Target: Lasso peptide biosynthesis PqqD family chaperone, from Paenibacillus.

Target sequence: MAANTAITSTDKIIQAQGGLVTDMDGEKVMMSITNGKYYSLGEVGSRIWELAASPVSMEDIVSALLQEYEVDPAACRTEVAMFLEQLRREGLIHVAPAERL

Starting antibody, heavy and light variable domains, each chain numbered sequentially: VH: QVQLVQSGAEVKKTGSSVKVSCKASGYSLLFFAIHWVRQAPGQALEWMGHFRASSGKTKYNDKFKGRVTLTVDRSMSTAYMELSSLRSEDTAMYYCKTHALDTDYWGQGTMVTVSS VL: DIVMTQSPDSLAVSLGERATINCKSSQSLFSSKNNINGLTWYQQKPGQPPKLLIYWGSNRASGVPDRFSGSGSGTDFTLTISSLQAEDVAVYYCQNIYSSPRTFGQGTKVEIK

Computed backbone of the complex, before any changes:
Amino acid sequence: MAANTAITSTDKIIQAQGGLVTDMDGEKVMMSITNGKYYSLGEVGSRIWELAASPVSMEDIVSALLQEYEVDPAACRTEVAMFLEQLRREGLIHVAPAERL
Amino acid sequence: QVQLVQSGAEVKKTGSSVKVSCKASGYSLLFFAIHWVRQAPGQALEWMGHFRASSGKTKYNDKFKGRVTLTVDRSMSTAYMELSSLRSEDTAMYYCKTHALDTDYWGQGTMVTVSS
Amino acid sequence: DIVMTQSPDSLAVSLGERATINCKSSQSLFSSKNNINGLTWYQQKPGQPPKLLIYWGSNRASGVPDRFSGSGSGTDFTLTISSLQAEDVAVYYCQNIYSSPRTFGQGTKVEIK
Repeated sequence: MAANTAITSTDKIIQAQGGLVTDMDGEKVMMSITNGKYYSLGEVGSRIWELAASPVSMEDIVSALLQEYEVDPAACRTEVAMFLEQLRREGLIHVAPAERL
Repeated sequence: QVQLVQSGAEVKKTGSSVKVSCKASGYSLLFFAIHWVRQAPGQALEWMGHFRASSGKTKYNDKFKGRVTLTVDRSMSTAYMELSSLRSEDTAMYYCKTHALDTDYWGQGTMVTVSS
Repeated sequence: DIVMTQSPDSLAVSLGERATINCKSSQSLFSSKNNINGLTWYQQKPGQPPKLLIYWGSNRASGVPDRFSGSGSGTDFTLTISSLQAEDVAVYYCQNIYSSPRTFGQGTKVEIK
């Protein structure tokens, strides 16, 4: 299930921890030292992870993906939101409200 | 949460084709490759191939390469496996699956029974 | 193709005792570049799809009890159930995920003695 508070399009997302992303037979995999396990990100998920190396909004993530992949915009927004919720549940990202300034 | 829901059981004649659907929810098929695995009754699992929508690339087990076609309809969030020139030994449970983060998601399976 | 050979074909273990399943590959599954092994373990109960237990050789999947562990490297791998429970009666498969085709072992049936 999703977290108690859904991620909004303007919330800021950032990696909660660093992790080495590697490729095994076309599968992008990230090692979480904190969680002591590997996570399969896939190509699109690896790109999202890269964008979240610095604070980034979900809106900006979706915008970048729409420029880089041929995908339906509404489907992309929905799928990115679900992926980010999974990363949050695993403690792999932090989510904070957009700054007011 | 990712769910994979497959089409219903099929009874087919030898020499025909079958097309099994696998509808994804939770993640797009763009994020992770969709794999197809079959299991004949009482037998081991057998990997058939995968489709990676991010690149449009497929890989097939050479055992099936000439008879298997894997596709994805991104607008419907649905993957398809078509197996042609069916034989009785193709009678099996057919599964779609995907890897996501630290776990797998499997479809419920589609039984395909091939008879003359 | 990489051939995956499991042993034993079947195994009977008393409740609470250790069960050990071996998987041998015809080629190394170790990626020195990535420093991981391309091996996965599945559990399958009758009438159900397989359930992921261990991926990348030794990584326990989400929701899998601590009693399941994977070890080994290269060509020799082991799935260990440290204290067998009634619900662990199943067929266990190893799978090569190092390269395509992603071949499975023949399976090991685990029963209660």

Every structure and every effect on binding described here was computed from models, and none has been tested at the bench.

## Step 1: light 102

The mutation was R to M at position 102 of the light chain, in CDR-L3. In the starting design, R102 formed a salt bridge with the target's D25.

The change was predicted to be neutral, and the starting design stayed the working design. M102 made no steady contact with the target, so the salt bridge was simply lost. K59 of the heavy chain also paired with D25, which may be why the loss cost so little.

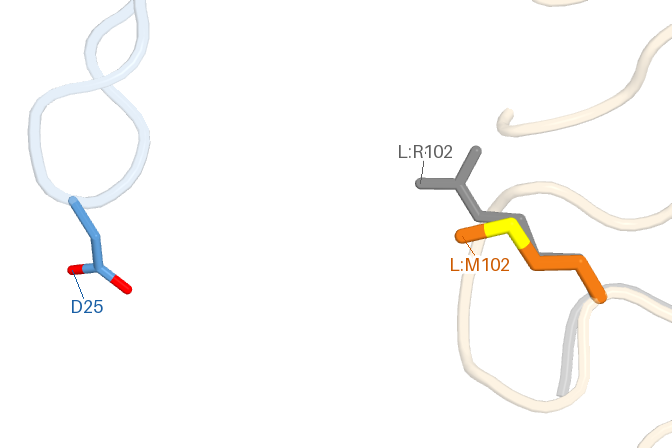
Light R to M at position 102, with the old side chain in gray, the new one in orange and the target's D25 in blue. These views use one predicted model apiece and draw its polar contacts as dashes; only those that persist from model to model count as bonds in the text.

## Step 2: heavy 54, light 34

Two mutations came together: S to D at position 54 of the heavy chain (CDR-H2) and N to Y at position 34 of the light chain (CDR-L1). S54 packed against the target's Y69. N34 hydrogen-bonded to T22 and to the backbone of D23, and also packed against T22.

Together they were predicted to impair binding, so the working design did not change. D54 reached the backbone of the target's E43 and V44, but its negative charge sat close to that of E43. Y34 kept only its packing on T22. Repulsion between D54 and E43 probably hurt, though this pair alone cannot separate the two mutations.

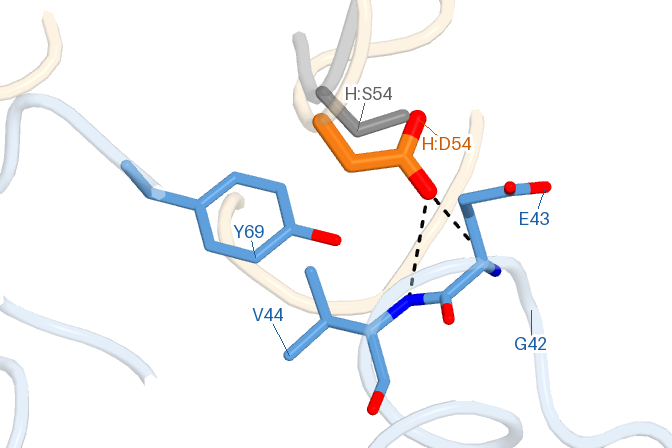
Heavy S to D at position 54, near the target's G42, E43, V44 and Y69.

## Step 3: heavy 101, light 55

This step combined L to S at position 101 of the heavy chain (CDR-H3) with Y to N at position 55 of the light chain, a framework residue. L101 packed against the target's Y39 and Q86 and paired backbone to backbone with S40. Y55 packed against Y38 and hydrogen-bonded to its backbone.

The predicted effect was neutral, and the working design was kept. S101 held only a hydrogen bond to Q86, and N55 had just a marginal contact with S40. Elsewhere, the light chain's N35 gained a backbone hydrogen bond to Y38, and W56 gained packing on E27. These gains may have offset the losses, but the contacts do not settle it.

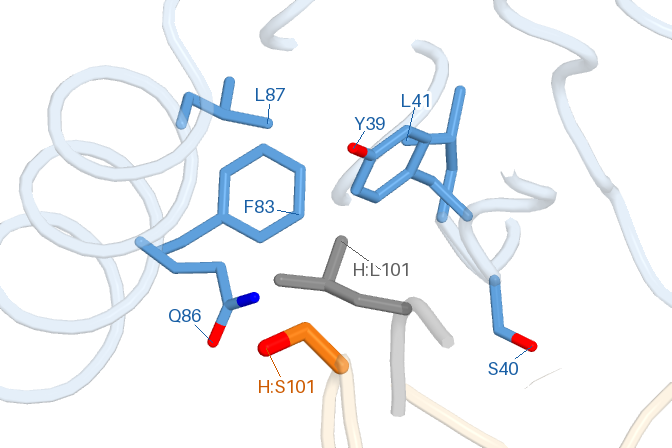
Heavy L to S at position 101, with the target's Y39, S40, L41, F83, Q86 and L87.

## Step 4: light 100

S became R at position 100 of the light chain, in CDR-L3, where S100 had only a slight contact with the target's D25.

Predicted binding was essentially unchanged, so the working design stood. R100 formed a salt bridge with D25 and hydrogen-bonded to its backbone, but K59 of the heavy chain lost its own salt bridge with D25. One positive partner had apparently replaced another, leaving little net gain.

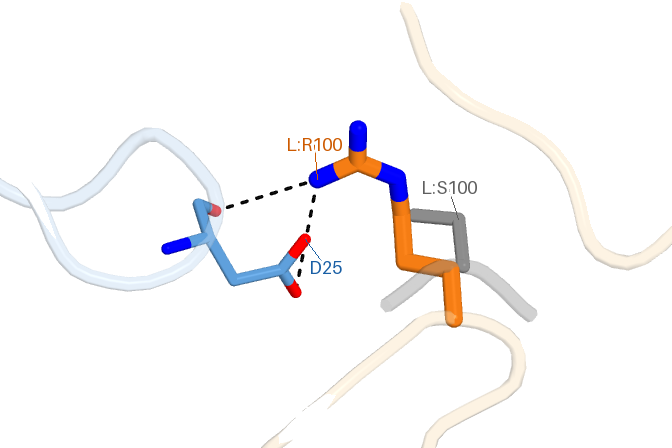
Light S to R at position 100, beside the target's D25.

## Step 5: heavy 30 and 54

Two heavy-chain mutations were made: L to I at position 30 (CDR-H1) and S to R at position 54 (CDR-H2). L30 packed against the target's V44 and V71, and S54 against Y69.

The pair was predicted to be neutral and was not carried forward. I30 kept both of L30's contacts. R54 packed against E43 and Y69 and hydrogen-bonded to Y69, while the heavy chain's R52 lost its salt bridge with E27. The new contacts were probably offset by that loss.

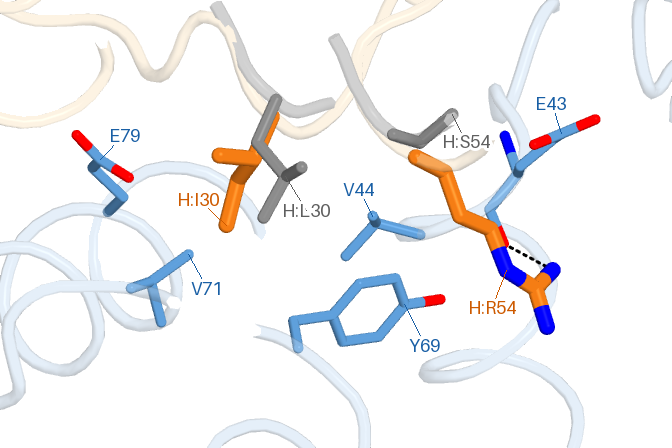
Heavy L to I at position 30 and S to R at position 54, with the target's E43, V44, Y69, V71 and E79.

## Step 6: heavy 32 and 105

F to N at position 32 (CDR-H1) was paired with Y to E at position 105 (CDR-H3), both in the heavy chain. F32 packed against the target's L41, G42 and F83, whereas Y105 had no steady contact.

Neither an improvement nor a loss was predicted, and the working design was retained. N32 and E105 both lacked steady contacts. Y27 of the heavy chain gained packing and a backbone hydrogen bond at E79, which may have made up for the lost aromatic packing of F32.

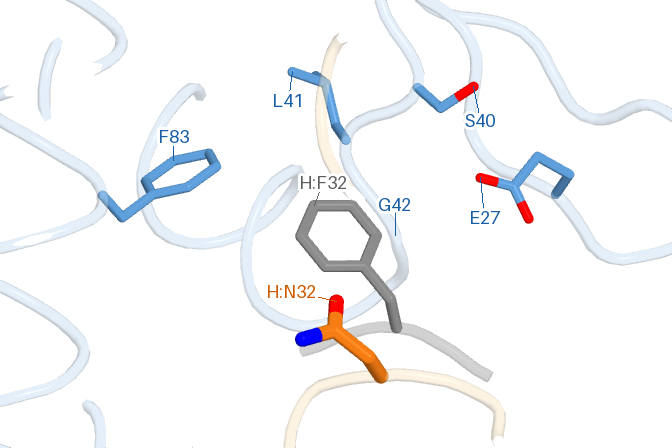
Heavy F to N at position 32, near the target's E27, S40, L41, G42 and F83.

## Step 7: heavy 101 and 105, light 59 and 62

Four mutations were combined: L to Q at position 101 and Y to S at position 105 in the heavy chain, with N to I at position 59 and S to Q at position 62 in the light chain. L101 packed against the target's Y39 and Q86 and paired with the S40 backbone. N59 packed against Y38, while Y105 and S62 had no steady contacts.

The set was predicted to be deleterious, leaving the working design as it was. Q101 kept Q86 but lost Y39 and S40, and I59 still packed against Y38. R52 of the heavy chain also lost its salt bridge with E27. Putting a polar side chain in place of a greasy one at 101 may have contributed, but the four mutations cannot be separated.

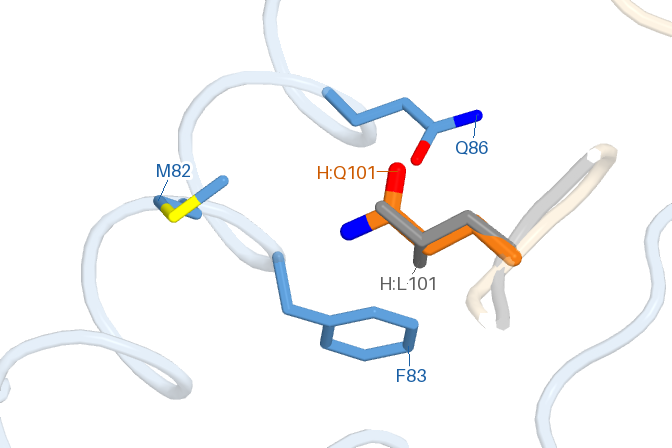
Heavy L to Q at position 101, the old binder laid onto the new pose, with the target's M82, F83 and Q86.

## Step 8: heavy 28 and 30

In CDR-H1 of the heavy chain, S became K at position 28 and L became V at position 30. S28 packed against the target's E79 and hydrogen-bonded to it; L30 packed against V44 and V71.

The prediction was neutral, and neither mutation was adopted. K28 packed against A75 and E79 and made a backbone hydrogen bond to E79. V30 kept V71, lost V44 and gained contacts with E79. The smaller V30 still offered a greasy surface to V71, which may be why the swap was tolerated.

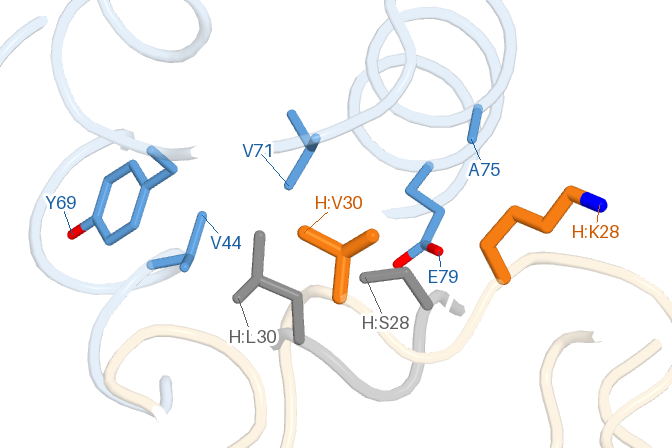
Heavy S to K at position 28 and L to V at position 30, with the target's V44, Y69, V71, A75 and E79.

## Step 9: heavy 102, light 98

D to P at position 102 of the heavy chain (CDR-H3) was joined by Y to D at position 98 of the light chain (CDR-L3). D102 formed a salt bridge with the target's K37 and packed against K37 and Y39, although it also lay near the like-charged E90. Y98 packed against M24.

Binding was predicted to be impaired, and the working design was kept. P102 retained only Y39, and D98 had marginal contacts with M24 and D25. Proline has no charge to pair with K37, a likely part of the cost, but the light-chain change may have added to it.

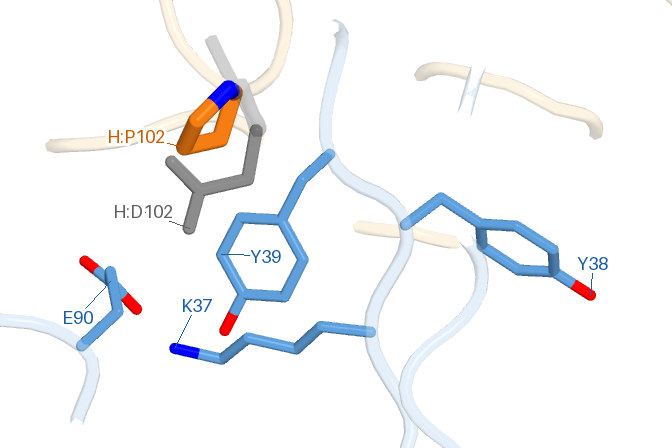
Heavy D to P at position 102, with the target's K37, Y38, Y39 and E90.

## Step 10: heavy 27, 52 and 101, light 99

The heavy chain took Y to F at position 27, R to K at position 52 and L to V at position 101; the light chain took S to E at position 99. Y27 packed against the target's Q86 and hydrogen-bonded to it. R52 bridged to E27 and hydrogen-bonded to the backbone of G26. L101 packed against Y39 and Q86 and paired with the S40 backbone, and S99 was only marginally in contact with D25.

Overall the set was predicted to be neutral, so nothing was carried forward. F27 had just a slight contact with M82. K52 kept the bond to G26 but not the salt bridge. V101 kept L101's contacts and added F83 and L87, while E99 stayed marginal. Gains at 101 may have balanced losses at 27 and 52.

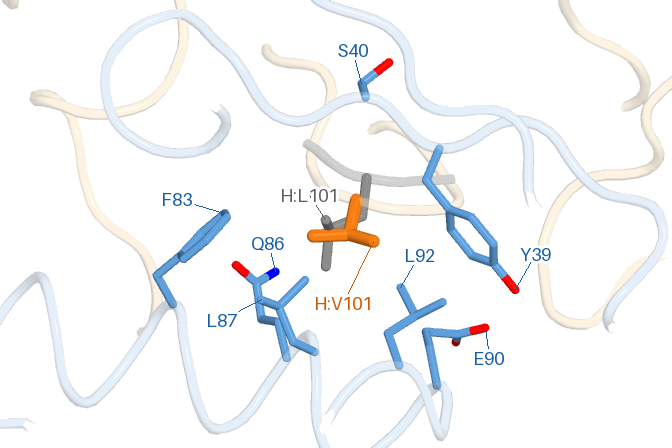
Heavy L to V at position 101, with the target's Y39, S40, F83, Q86, L87, E90 and L92.

## Step 11: light 34

N was changed to E at position 34 of the light chain, in CDR-L1. N34 packed against the target's T22 and hydrogen-bonded to T22 and to the backbone of D23.

This mutation was predicted to be neutral, and the working design kept N34. E34 still bonded to T22 and packed against T22 and D23, but no longer bonded to the D23 backbone. Keeping the polar link to T22 may have been enough to hold binding level.

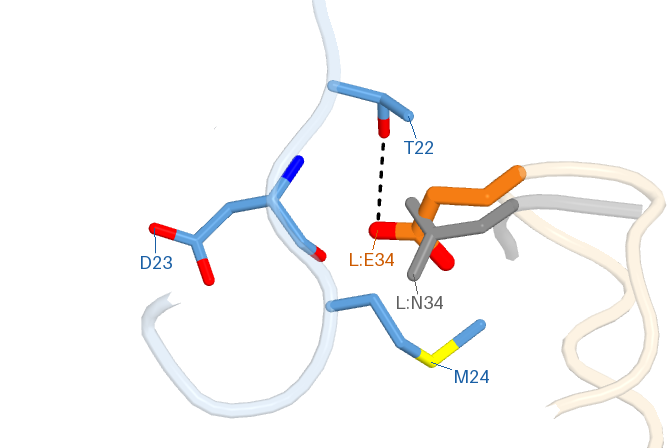
Light N to E at position 34, with the target's T22, D23 and M24.

## Step 12: heavy 28

S became T at position 28 of the heavy chain, in CDR-H1. S28 packed against the target's E79 and hydrogen-bonded to it.

The mutation was predicted to be beneficial, and T28 entered the working design. T28 made the same contacts as S28, so they do not explain the gain. Threonine keeps the hydroxyl and adds a methyl group, which may have helped.

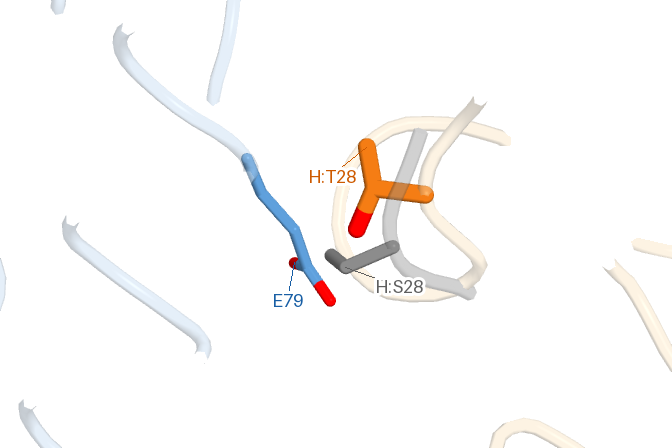
Heavy S to T at position 28, beside the target's E79.

## Step 13: heavy 30, 31, 34 and 54

Four heavy-chain mutations were made on the T28 design: L to I at position 30, F to W at position 31, I to V at position 34 and S to A at position 54. L30 packed against the target's V44, V71 and E79. F31 sat among V44, G45, I48, E79, V80 and F83. I34 had no steady contact, and S54 packed against Y69.

Together they were predicted to improve binding, and all four joined the working design. W31 kept most of F31's packing and added a hydrogen bond to E79. I30 kept only V71, V34 remained out of contact, and A54 packed against both E43 and Y69. The large aromatic W31, which can also hydrogen-bond, is a plausible contributor, but no mutation was isolated.

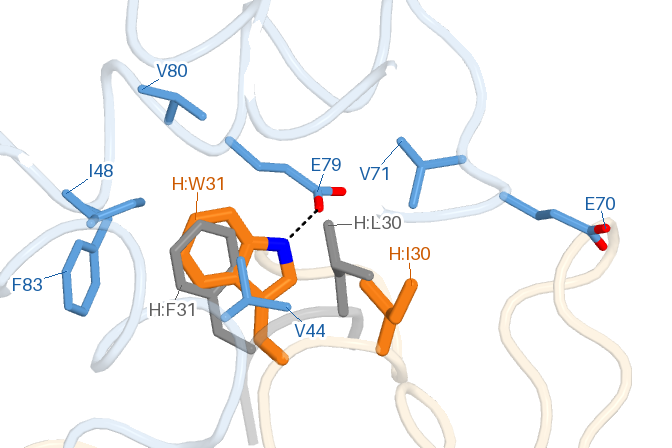
Heavy L to I at position 30 and F to W at position 31, with the target's V44, I48, E70, V71, E79, V80 and F83.

## Step 14: heavy 32, 52 and 101, light 34

The heavy chain received F to L at position 32, R to Y at position 52 and L to I at position 101, and the light chain N to T at position 34. F32 packed against the target's L41 and G42. R52 bridged to E27 and bonded to the backbone of D25 and G26. L101 packed against Y39, F83 and Q86 and paired with S40. N34 packed against T22 and M24 and bonded to the D23 backbone.

The combination was predicted to be strongly deleterious, and the working design was unchanged. L32 lost steady contact, while I101 kept every contact of L101. Y52 still hydrogen-bonded to E27 and the G26 backbone, and T34 packed against L20 and T22 without the bond to D23. Losing R52's positive charge beside acidic D25 and E27 probably mattered, though the shares are unknown.

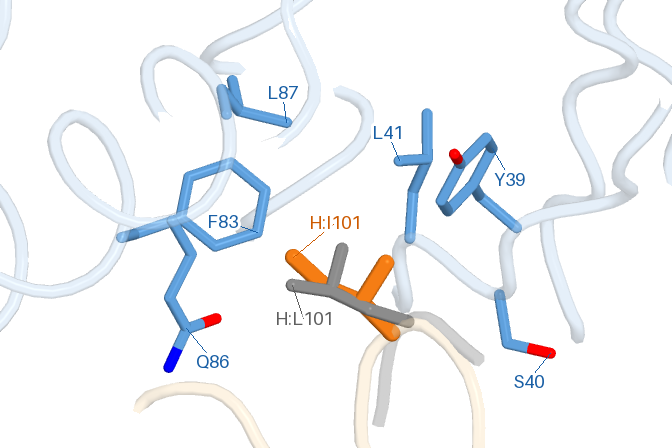
Heavy L to I at position 101, with the target's Y39, S40, L41, F83, Q86 and L87.

## Step 15: heavy 56 and 100

Two heavy-chain mutations followed: G to S at position 56 (CDR-H2) and A to L at position 100 (CDR-H3). G56 had no steady contact, and A100 had only a slight one with the target's S40.

The pair was predicted to be beneficial and became part of the working design. L100 packed against L41 and F83, whereas S56 still made no steady contact. The larger, greasy side chain at 100 suits those two hydrophobic residues and probably supplied much of the gain, though S56 was not tested separately.

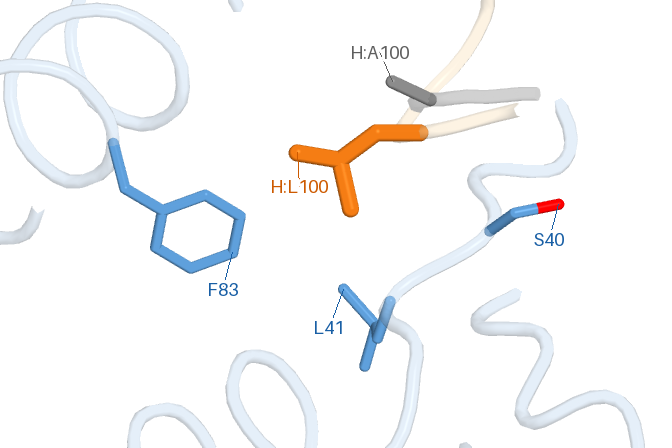
Heavy A to L at position 100, with the target's S40, L41 and F83.

## Step 16: heavy 102, light 34, 36 and 100

D to P at position 102 of the heavy chain came with three light-chain mutations: N to D at position 34, I to T at position 36 and S to G at position 100. D102 bridged to the target's K37 and packed against Y39. N34 bonded to T22 and the D23 backbone and packed against T22 and M24. I36 packed against M24 and Y38, and S100 hydrogen-bonded to D25.

A large loss of binding was predicted, so the working design stood. P102 kept Y39 but not K37, D34 kept only its bond to T22, T36 had a marginal contact with M24, and G100 had no steady contact. Several polar and greasy contacts disappeared together, which fits the size of the loss without ranking the causes.

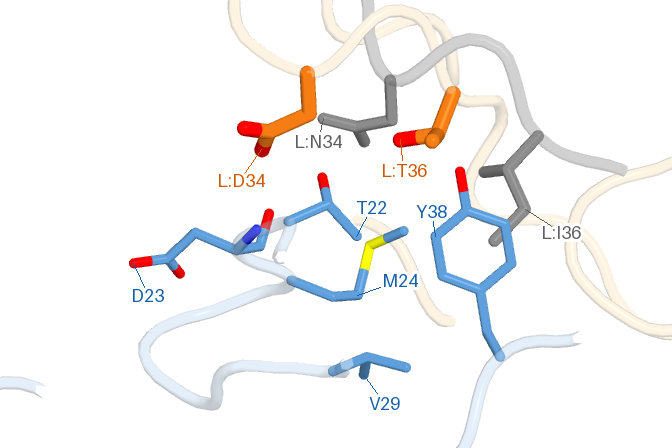
Light N to D at position 34 and I to T at position 36, with the target's T22, D23, M24, V29 and Y38.

## Step 17: heavy 30 and 100, light 31 and 102

The mutations were I to D at position 30 and L to I at position 100 in the heavy chain, and S to P at position 31 and R to A at position 102 in the light chain. I30 packed against the target's V44, Y69 and V71, L100 against L41 and F83, and S31 against M24. R102 bridged to D25.

They were predicted to impair binding severely, and none was kept. D30 had only marginal contacts with V44, E70, V71 and D72, and I100 only a slight one with S40. P31 and A102 had no steady contacts. An acidic side chain suits neither greasy V44 and V71 nor acidic E70 and D72, so D30 is a likely contributor among the four.

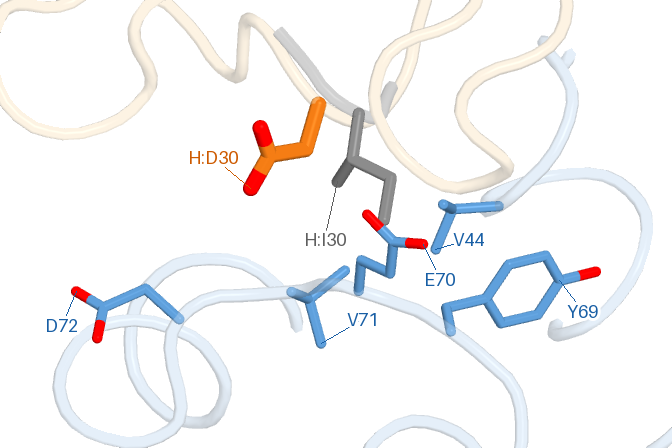
Heavy I to D at position 30, with the target's V44, Y69, E70, V71 and D72.

## Step 18: light 34

N to Y at position 34 of the light chain was made alone on the working design. N34 hydrogen-bonded to the target's T22 and to the backbone of D23, and packed against T22 and M24.

It was predicted to be neutral, and N34 was retained. Y34 packed only against T22. The light chain's Y55 gave up its contacts with Y38 and gained a hydrogen bond to E27, which may have softened the loss. Since this mutation was neutral alone, D54 becomes the likelier culprit in step 2, although the surrounding design had changed.

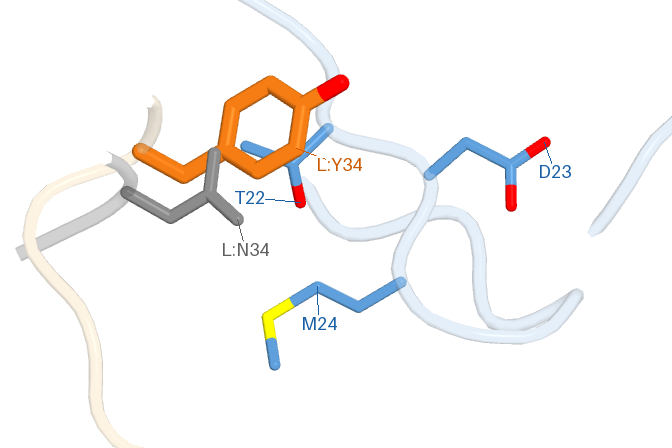
Light N to Y at position 34, with the target's T22, D23 and M24.

## The overall best

The best design was the one reached at step 15. It differs from the start only in the heavy chain, by T28, I30, W31, V34, A54, S56 and L100, and was predicted to bind far better than the starting design.

Final antibody, heavy and light variable domains: VH: QVQLVQSGAEVKKTGSSVKVSCKASGYTLIWFAVHWVRQAPGQALEWMGHFRAASSKTKYNDKFKGRVTLTVDRSMSTAYMELSSLRSEDTAMYYCKTHLLDTDYWGQGTMVTVSS VL: DIVMTQSPDSLAVSLGERATINCKSSQSLFSSKNNINGLTWYQQKPGQPPKLLIYWGSNRASGVPDRFSGSGSGTDFTLTISSLQAEDVAVYYCQNIYSSPRTFGQGTKVEIK

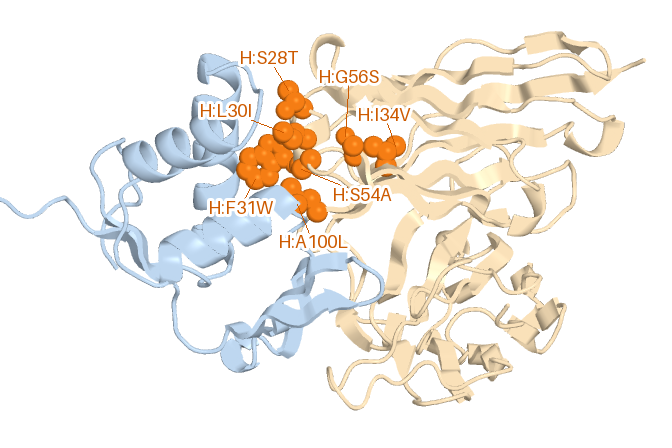
The whole final complex, with the target in pale blue, the binder in pale orange and the side chains that differ from the start as orange spheres.

## What this target wants from a binder

The predictions favor a heavy chain that covers the target's greasy patch around V44, I48, V71, V80 and F83. Position 31 carries a large aromatic residue there, with W in the best design. Position 30 tolerated L, I and V, while D appeared only in a strongly losing set. At 100, L is favored for reaching L41 and F83. T at 28 is the clearest single gain, beside E79.

Charge matters around the rim. The predictions favor D at heavy 102 facing K37, since both sets that replaced it with P lost. They also favor a positive residue at heavy 52 near D25 and E27: K was tolerated within a neutral set, while Y fell in a strongly losing one. At heavy 54, near E43, small A is the safer choice and D is best avoided.

On the light chain, N34 is replaceable, as E and Y were each neutral alone. Greasy I36 and aromatic Y98 pack against M24, and their polar replacements appeared only in losing sets. R102 can become M without predicted cost. Heavy 101 remains unclear: S and V sat in neutral sets, Q and I in losing ones.